Single and paired replacements in a nanobody against an SRPBCC protein

A lone tryptophan sat in a helix of the binding site, among phenylalanines, methionines and scattered polar residues. It belonged to the target, an SRPBCC domain-containing protein from Actinomycetes, and the binder was a 115-residue nanobody. All structures and binding outcomes here were computed, not measured.

Target sequence: MTSTVPESVTITVSRTFDAAAADLFRLWTDPAKFAGWFGSVPERTTVDAKVGGDWNAVMIYEGNEMVFGGRFQEIDEPSRLVLTFGDDPSSEGSPLTVELAEAAGKTTLTVTQVGPLPEDQIEPATEGWNHFLEAMESQV

Starting nanobody: QVQLQESGGGLVQAGGSLRLSCAVSGISVSIFSIYWYRQAPGKQRELVAIIKSSGGITYADSAKGRFTISRDNTKNTVYLQMDNLKPEDTAVYYCNAFGFLIFYWGQGTQVTVSS

Structure prediction before any mutation:
Amino acid sequence: MTSTVPESVTITVSRTFDAAAADLFRLWTDPAKFAGWFGSVPERTTVDAKVGGDWNAVMIYEGNEMVFGGRFQEIDEPSRLVLTFGDDPSSEGSPLTVELAEAAGKTTLTVTQVGPLPEDQIEPATEGWNHFLEAMESQV
Amino acid sequence: QVQLQESGGGLVQAGGSLRLSCAVSGISVSIFSIYWYRQAPGKQRELVAIIKSSGGITYADSAKGRFTISRDNTKNTVYLQMDNLKPEDTAVYYCNAFGFLIFYWGQGTQVTVSS
């Protein structure tokens, strides 16, 4: 073996919603909607939904304050978003690609995350995104 | 800013012991799962041990019976006690924190076990 292969995996999860793509898109770009599915404090959730704009959120979990943030890299309303997801908009966090495909009155939302995630963390990450996708259903 | 900083590596003779520390700032180790990985030259990174936020612990086969992972919430630090070290344990050791769909890596600490 002449080189080490960097760990880089792709997590893809999707869910079909009985909602328009525009409504699902708004879950990511409207701060109140974002806070609703993400579970962050509404008053401490901000989303500047433009290319180069930041998002920030604070979550209280079991008495711990956790700070999240990222930056929008692509916005193609209502079908596609790319944003970083981590704890700081200036960080080179893992990009998420959100794609929305509307057909027959329903919309399939797909999240793709690529990053240096070890193989043994794929299952917990997949479960986490599925939980968030379920939470999005109550917000549309 | 979240930072993970490993320390405690070094050169040790076979049969010896080392304790690695993963000092964490910016997040609470009590609500994240902390993983230890290692990577020897020319090899893929491999899991060594996990301490889950729930307190559950898992060891890789190569670590069982020789390594102990533990967590000190008051110091926000996770430890890897490595006993009865062997030359094949020589590697860079990395800690990783995973939770809430985000992960953080430390920069690693070198462990070298001489025969």

Numbering ran sequentially along each chain, not by an antibody scheme. Each variant was built on the template, meaning the best design up to that point.

The first replacement, p.Ile102Gln, changed an isoleucine in the binder's CDR3 loop that lay against target Phe68, Phe85 and Gly86. Once it was adopted, the binder was predicted to bind more tightly, and this variant became the template. Glutamine kept only Phe68, but in CDR1, binder Ile27 reached target Asn64 and Met66, and the backbone of binder Ser28 hydrogen-bonded to Asn64. The benefit may therefore have been indirect.

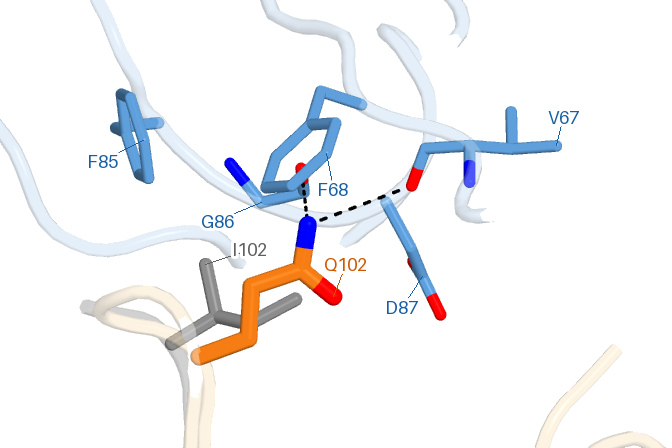
The p.Ile102Gln site near target Phe68, Phe85 and Gly86, with the old side chain gray, the new one orange and target residues blue. These views use one predicted model apiece and draw its polar contacts as dashes; the text goes by what most predictions agree on, which may be fewer bonds.

In p.Asn96Arg + p.Phe103Ile, CDR3 gave up an asparagine hydrogen-bonded to target Gln121 and a ring resting on target Pro116 and Leu117. Versus the template, this was a far weaker predicted binder. It could not be placed reliably. Arginine may have been too long for the asparagine's place, but neither replacement was tested alone.

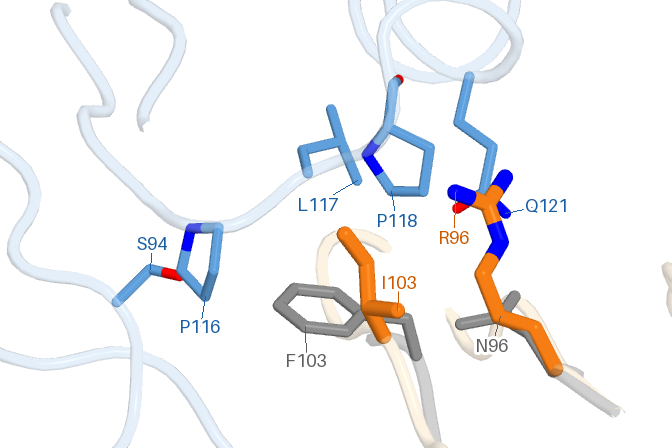
The p.Asn96Arg + p.Phe103Ile variant overlaid on the template's pose, near target Pro116, Leu117 and Gln121.

Next came p.Phe98Tyr + p.Leu101Ile. Binder Phe98 had touched Gln121, Pro124 and Ala125 on the target helix, and binder Leu101 had met target Phe85, Ala125, Gly128, Trp129 and Phe132. Relative to the template, computed affinity was greatly lowered. Tyrosine hydrogen-bonded to the Ala125 backbone but left Gln121, while isoleucine lost Phe85 and Ala125. This surface seemed sensitive even to small differences in shape.

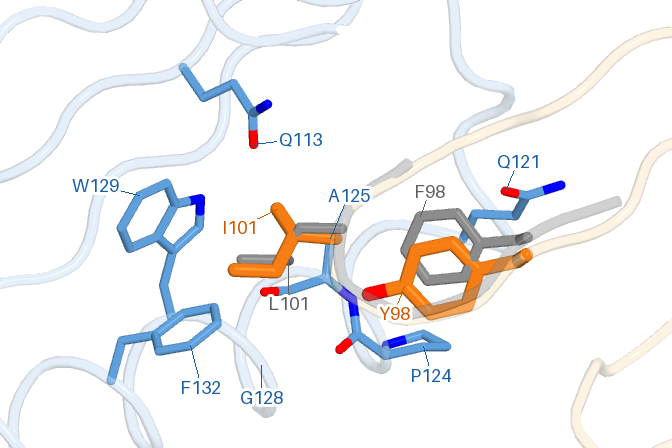
The p.Phe98Tyr + p.Leu101Ile sites beside target Ala125, Trp129 and Phe132.

The pair p.Phe98Val + p.Gln102Lys altered the same helix-facing ring and the glutamine beside target Phe68. Under these replacements, predicted affinity moved downward. Valine reached only target Gln121. Lysine kept Phe68, hydrogen-bonded to the backbone of target Val67 and formed a salt bridge with target Asp87, which binder Tyr104 also touched. These gains apparently could not repay the loss of the ring.

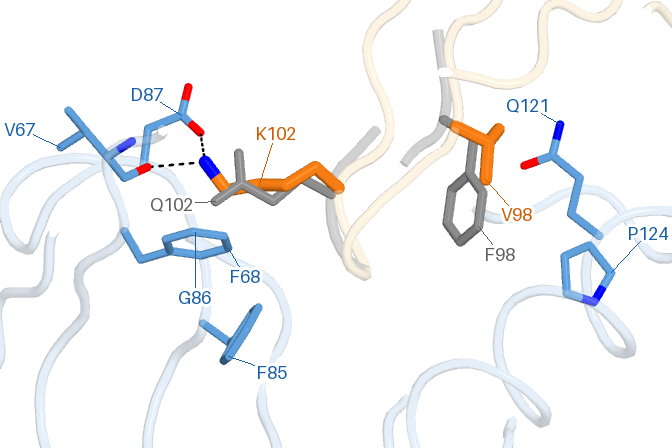
The p.Phe98Val + p.Gln102Lys sites with target Val67, Phe68, Asp87 and Gln121.

With p.Gly99Arg, a long, charged side chain replaced a CDR3 glycine that had no lasting target contact. This was expected to lower affinity. Arginine hydrogen-bonded to target Tyr61 and lay against it and Met66, while binder Gln102 gained a hydrogen bond to target Asp87. The added contacts did not explain the decline.

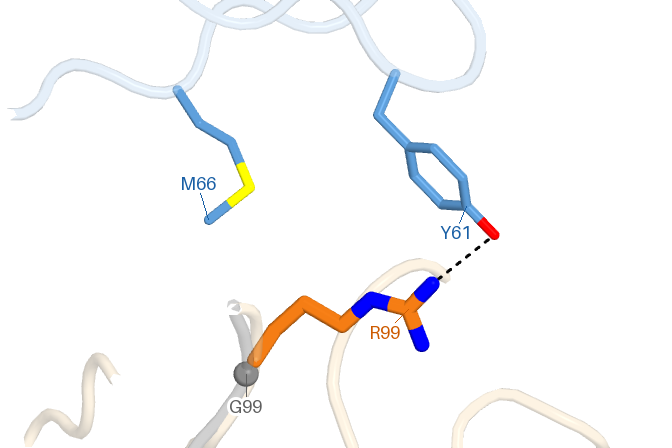
The p.Gly99Arg site beside target Tyr61 and Met66.

The variant p.Tyr35Ile + p.Tyr104Thr removed two binder tyrosines, the first resting on target Gln121 and the second grazing target Asp87. Compared with the template, it produced much looser modelled binding. No dependable arrangement emerged. Losing the better-engaged Tyr35 was a plausible cause, though the pair did not isolate it.

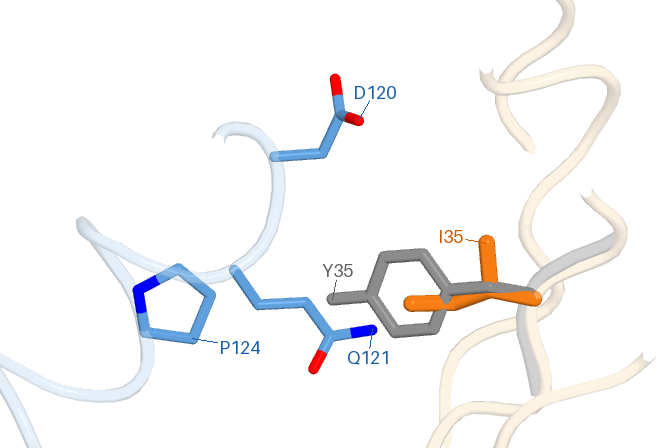
The p.Tyr35Ile site overlaid on the template's pose, near target Asp120, Gln121 and Pro124.

Then p.Phe98Val was tried alone, removing the ring from target Gln121, Pro124 and Ala125. With it in place, the binder was predicted to bind far more loosely, and its position became uncertain. Valine was probably too small to span this stretch of helix. The milder loss in the earlier pair suggested that binder Lys102 had partly compensated.

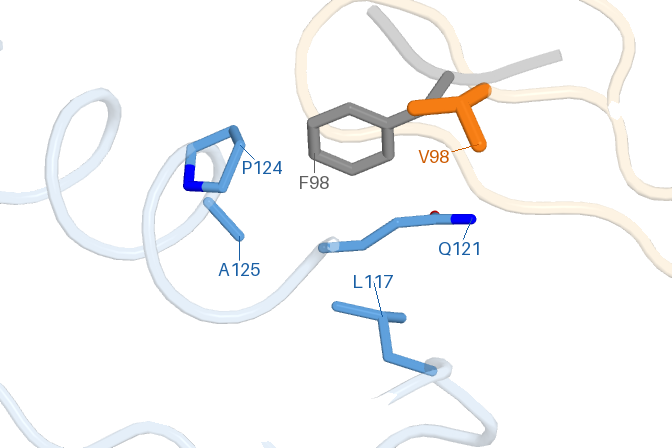
The p.Phe98Val site with target Leu117, Gln121, Pro124 and Ala125.

The replacement p.Leu101Arg changed the leucine that sat among target Phe85, Trp129 and Phe132. Against the template, it was predicted to be much the weaker binder. No trustworthy complex formed, probably because burying a charge among nonpolar side chains is costly.

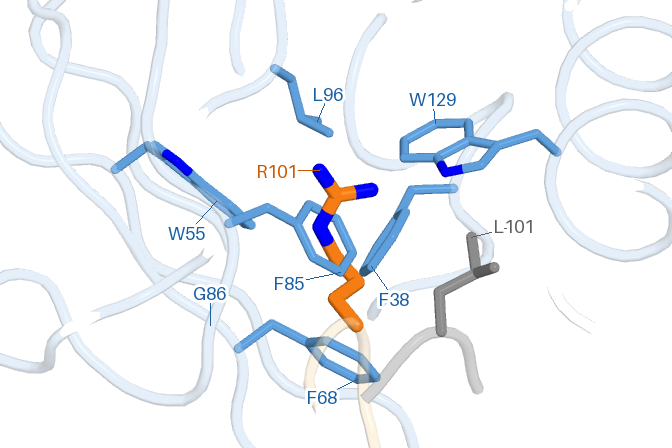
The p.Leu101Arg site overlaid on the template's pose, among target Phe68, Phe85 and Trp129.

Another arginine, p.Tyr35Arg, replaced the CDR1 ring lying on target Gln121. Predicted affinity was sharply lowered, and the binder found no clear seat. The likely problem was the loss of a flat face against the glutamine.

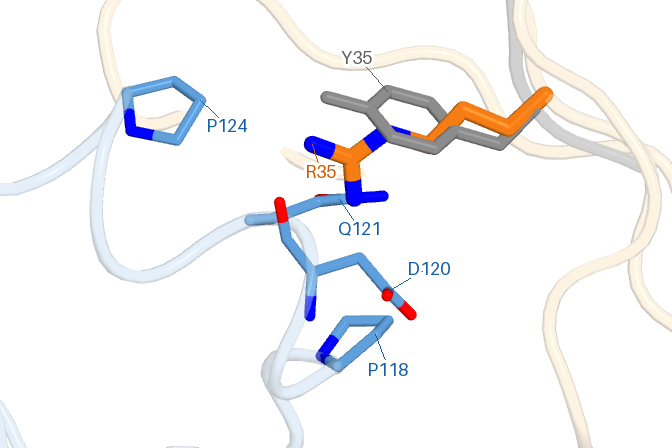
The p.Tyr35Arg site overlaid on the template's pose, near target Asp120 and Gln121.

In p.Ser33Thr + p.Phe103Pro, the CDR1 serine had lacked a steady partner, while the CDR3 phenylalanine had covered target Pro116 and Leu117. Under this pair, computed affinity moved upward, and both joined the template. Threonine made no lasting contact and proline kept only Leu117, but binder Phe32 reached target Met66, and binder Gln102 reached target Phe85 and Gly86. Proline's restricted backbone may have settled the loop, although either replacement could have been responsible.

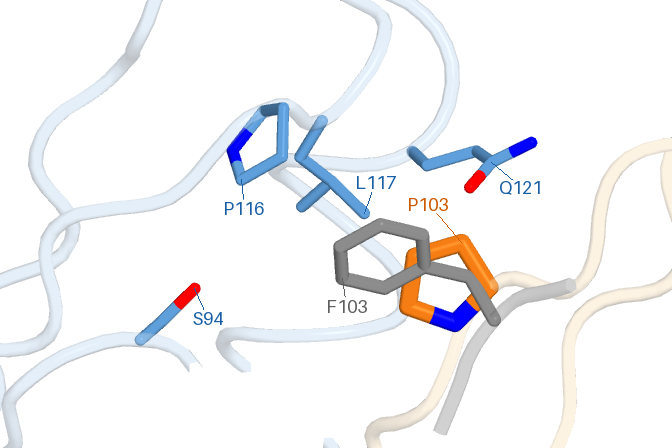
The p.Phe103Pro site beside target Pro116 and Leu117.

The pair p.Phe100Leu + p.Tyr104Phe changed a CDR3 ring nestled against target Met59, Tyr61, Met66 and Phe68, and a tyrosine skimming target Met66 and Asp87. It was expected to lower affinity greatly, and gave no reliable placement. Leucine perhaps filled the aromatic and methionine-rich patch poorly, though the lost hydroxyl could also have mattered.

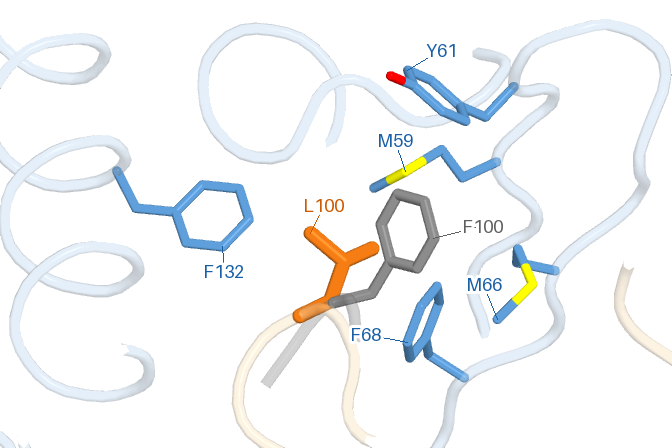
The p.Phe100Leu site overlaid on the template's pose, among target Met59, Tyr61, Met66 and Phe68.

Before p.Ile27Ser + p.Gln102Trp, the binder's isoleucine had touched target Asn64 and Met66, and its glutamine target Phe68, Phe85 and Gly86. The pair produced far looser predicted binding than the template. The binder docked differently: serine brushed the target's N-terminal region and Pro118, while tryptophan lay on target Gln121 and Pro124, its backbone hydrogen-bonded to Gln121. Added bulk, lost CDR1 packing or both may have disfavored the old arrangement.

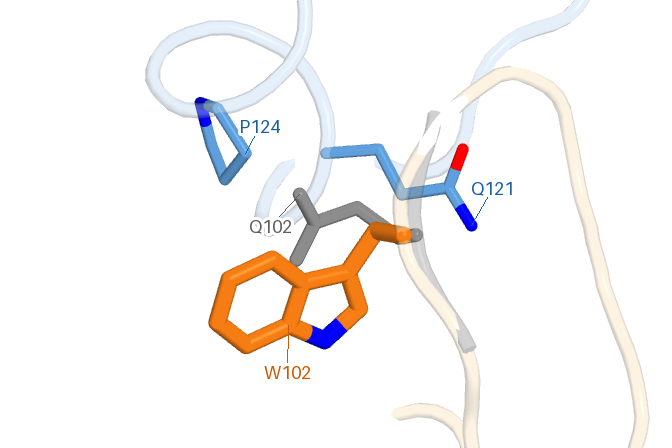
The p.Gln102Trp site near target Gln121 and Pro124, with the template overlaid on the new pose.

The variant p.Tyr35Ser + p.Phe98Tyr altered two rings that met target Gln121, the second also touching target Leu117, Pro124 and Ala125. With both changed, the binder was modelled to bind much more loosely. It shifted, leaving serine grazing target Asp120 and tyrosine on just Gln121 and Pro124. Binder Ser28 and Tyr37 lost hydrogen bonds to target Asn64 and Gln121, respectively. The original rings probably helped hold the binder in register.

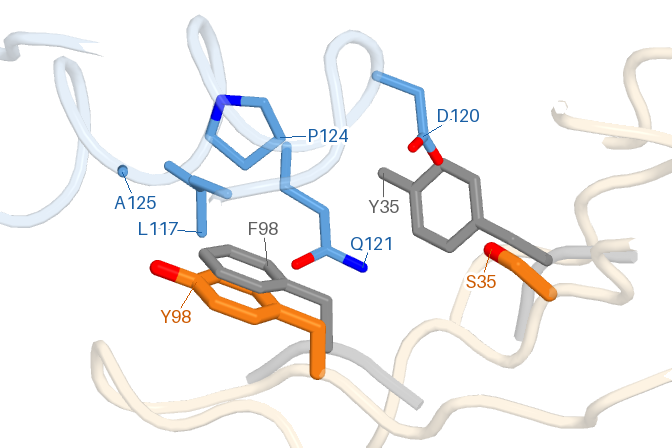
The p.Tyr35Ser + p.Phe98Tyr sites with target Asp120, Gln121 and Pro124.

The replacement p.Gly99Arg was then made in the template carrying Thr33 and Pro103, where the glycine still had no steady partner. This variant was predicted to be the stronger binder and became the template. Arginine again lay on target Tyr61 and hydrogen-bonded to it, now without touching target Met66, and binder Gln102 left target Phe85. The intervening replacements may have helped the loop accommodate arginine, since the contacts alone did not explain the reversal.

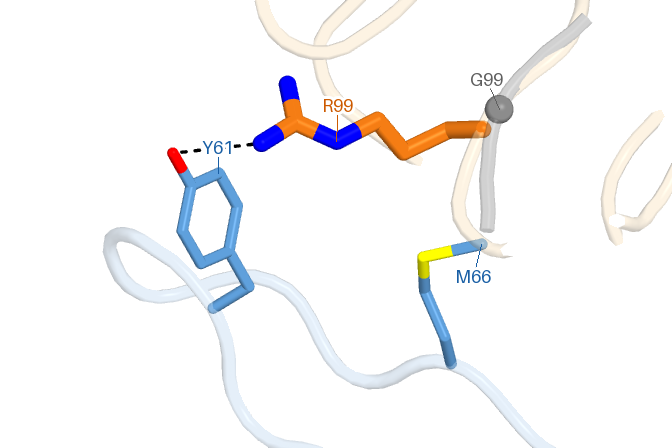
The p.Gly99Arg site with target Tyr61 and Met66.

In p.Phe98Trp + p.Tyr104Trp, tryptophans replaced the CDR3 ring spanning target Leu117, Gln121, Pro124 and Ala125 and the tyrosine grazing target Met66. Relative to the template, predicted affinity was greatly lowered. The binder's placement became unclear. The larger rings may have crowded the interface, but their effects could not be separated.

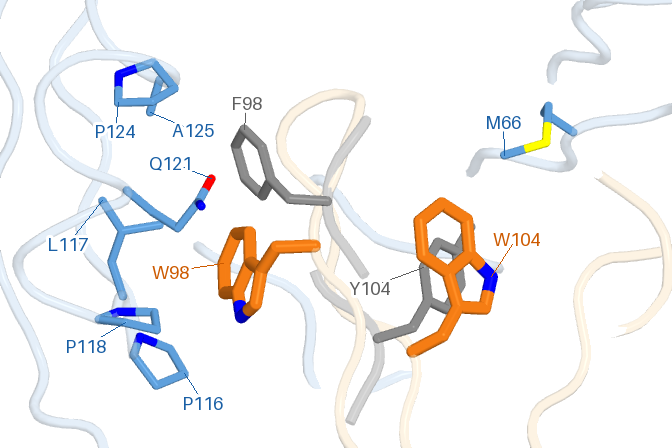
The p.Phe98Trp + p.Tyr104Trp sites with target Met66, Leu117, Gln121 and Pro124.

The replacement p.Phe100Gly changed the binder ring lying against target Met59, Tyr61, Met66 and Phe68. Under it, computed affinity moved downward. Glycine only brushed target Pro124 and Ala125, and binder Leu101 traded target Ala125 and Gly128 for Phe68. The loop apparently rearranged around the vacancy without making up for it.

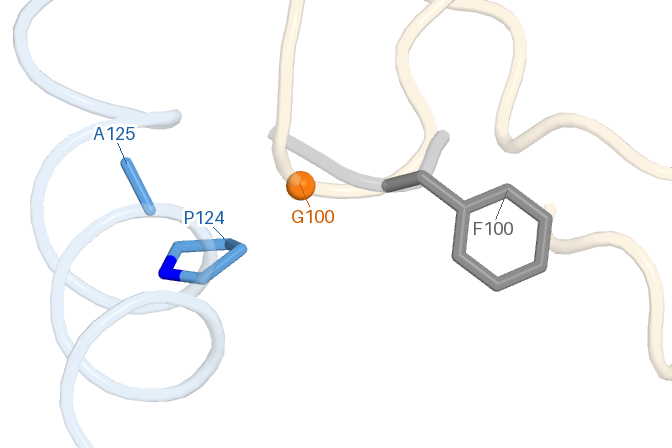
The p.Phe100Gly site near target Pro124 and Ala125, with the template overlaid on the new pose.

The best design carried p.Ser33Thr + p.Gly99Arg + p.Ile102Gln + p.Phe103Pro. It was predicted to bind far better than the starting nanobody, with a confidently modelled interface.

Final nanobody: QVQLQESGGGLVQAGGSLRLSCAVSGISVSIFTIYWYRQAPGKQRELVAIIKSSGGITYADSAKGRFTISRDNTKNTVYLQMDNLKPEDTAVYYCNAFRFLQPYWGQGTQVTVSS

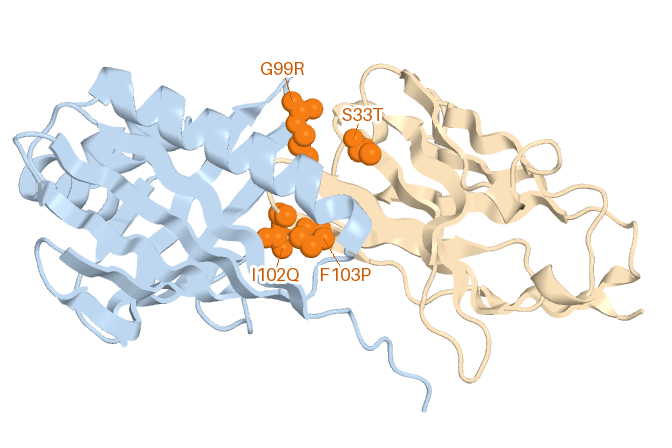
The whole final complex, with the target pale blue, the binder pale orange and side chains that differ from the start as orange spheres.

The predictions favored a closely fitted nonpolar core in CDR3: binder Phe98 along the target helix, Phe100 against target Met59, Tyr61, Met66 and Phe68, and Leu101 beside target Trp129. They also favored keeping binder Tyr35 on target Gln121, which hydrogen-bonded to binder Tyr37 and Asn96, and binder Ile27 near target Asn64 and Met66. Every variant that changed binder position 35, 98, 100 or 101 fared worse, which argued against shrinking, enlarging or charging these side chains.

Predicted gains came from around that core: polar glutamine at binder position 102, proline at 103 together with threonine at 33, and arginine at 99 reaching target Tyr61. That arginine was favored only once Thr33 and Pro103 were present, and new hydrogen bonds or a salt bridge never made up for disturbed core packing.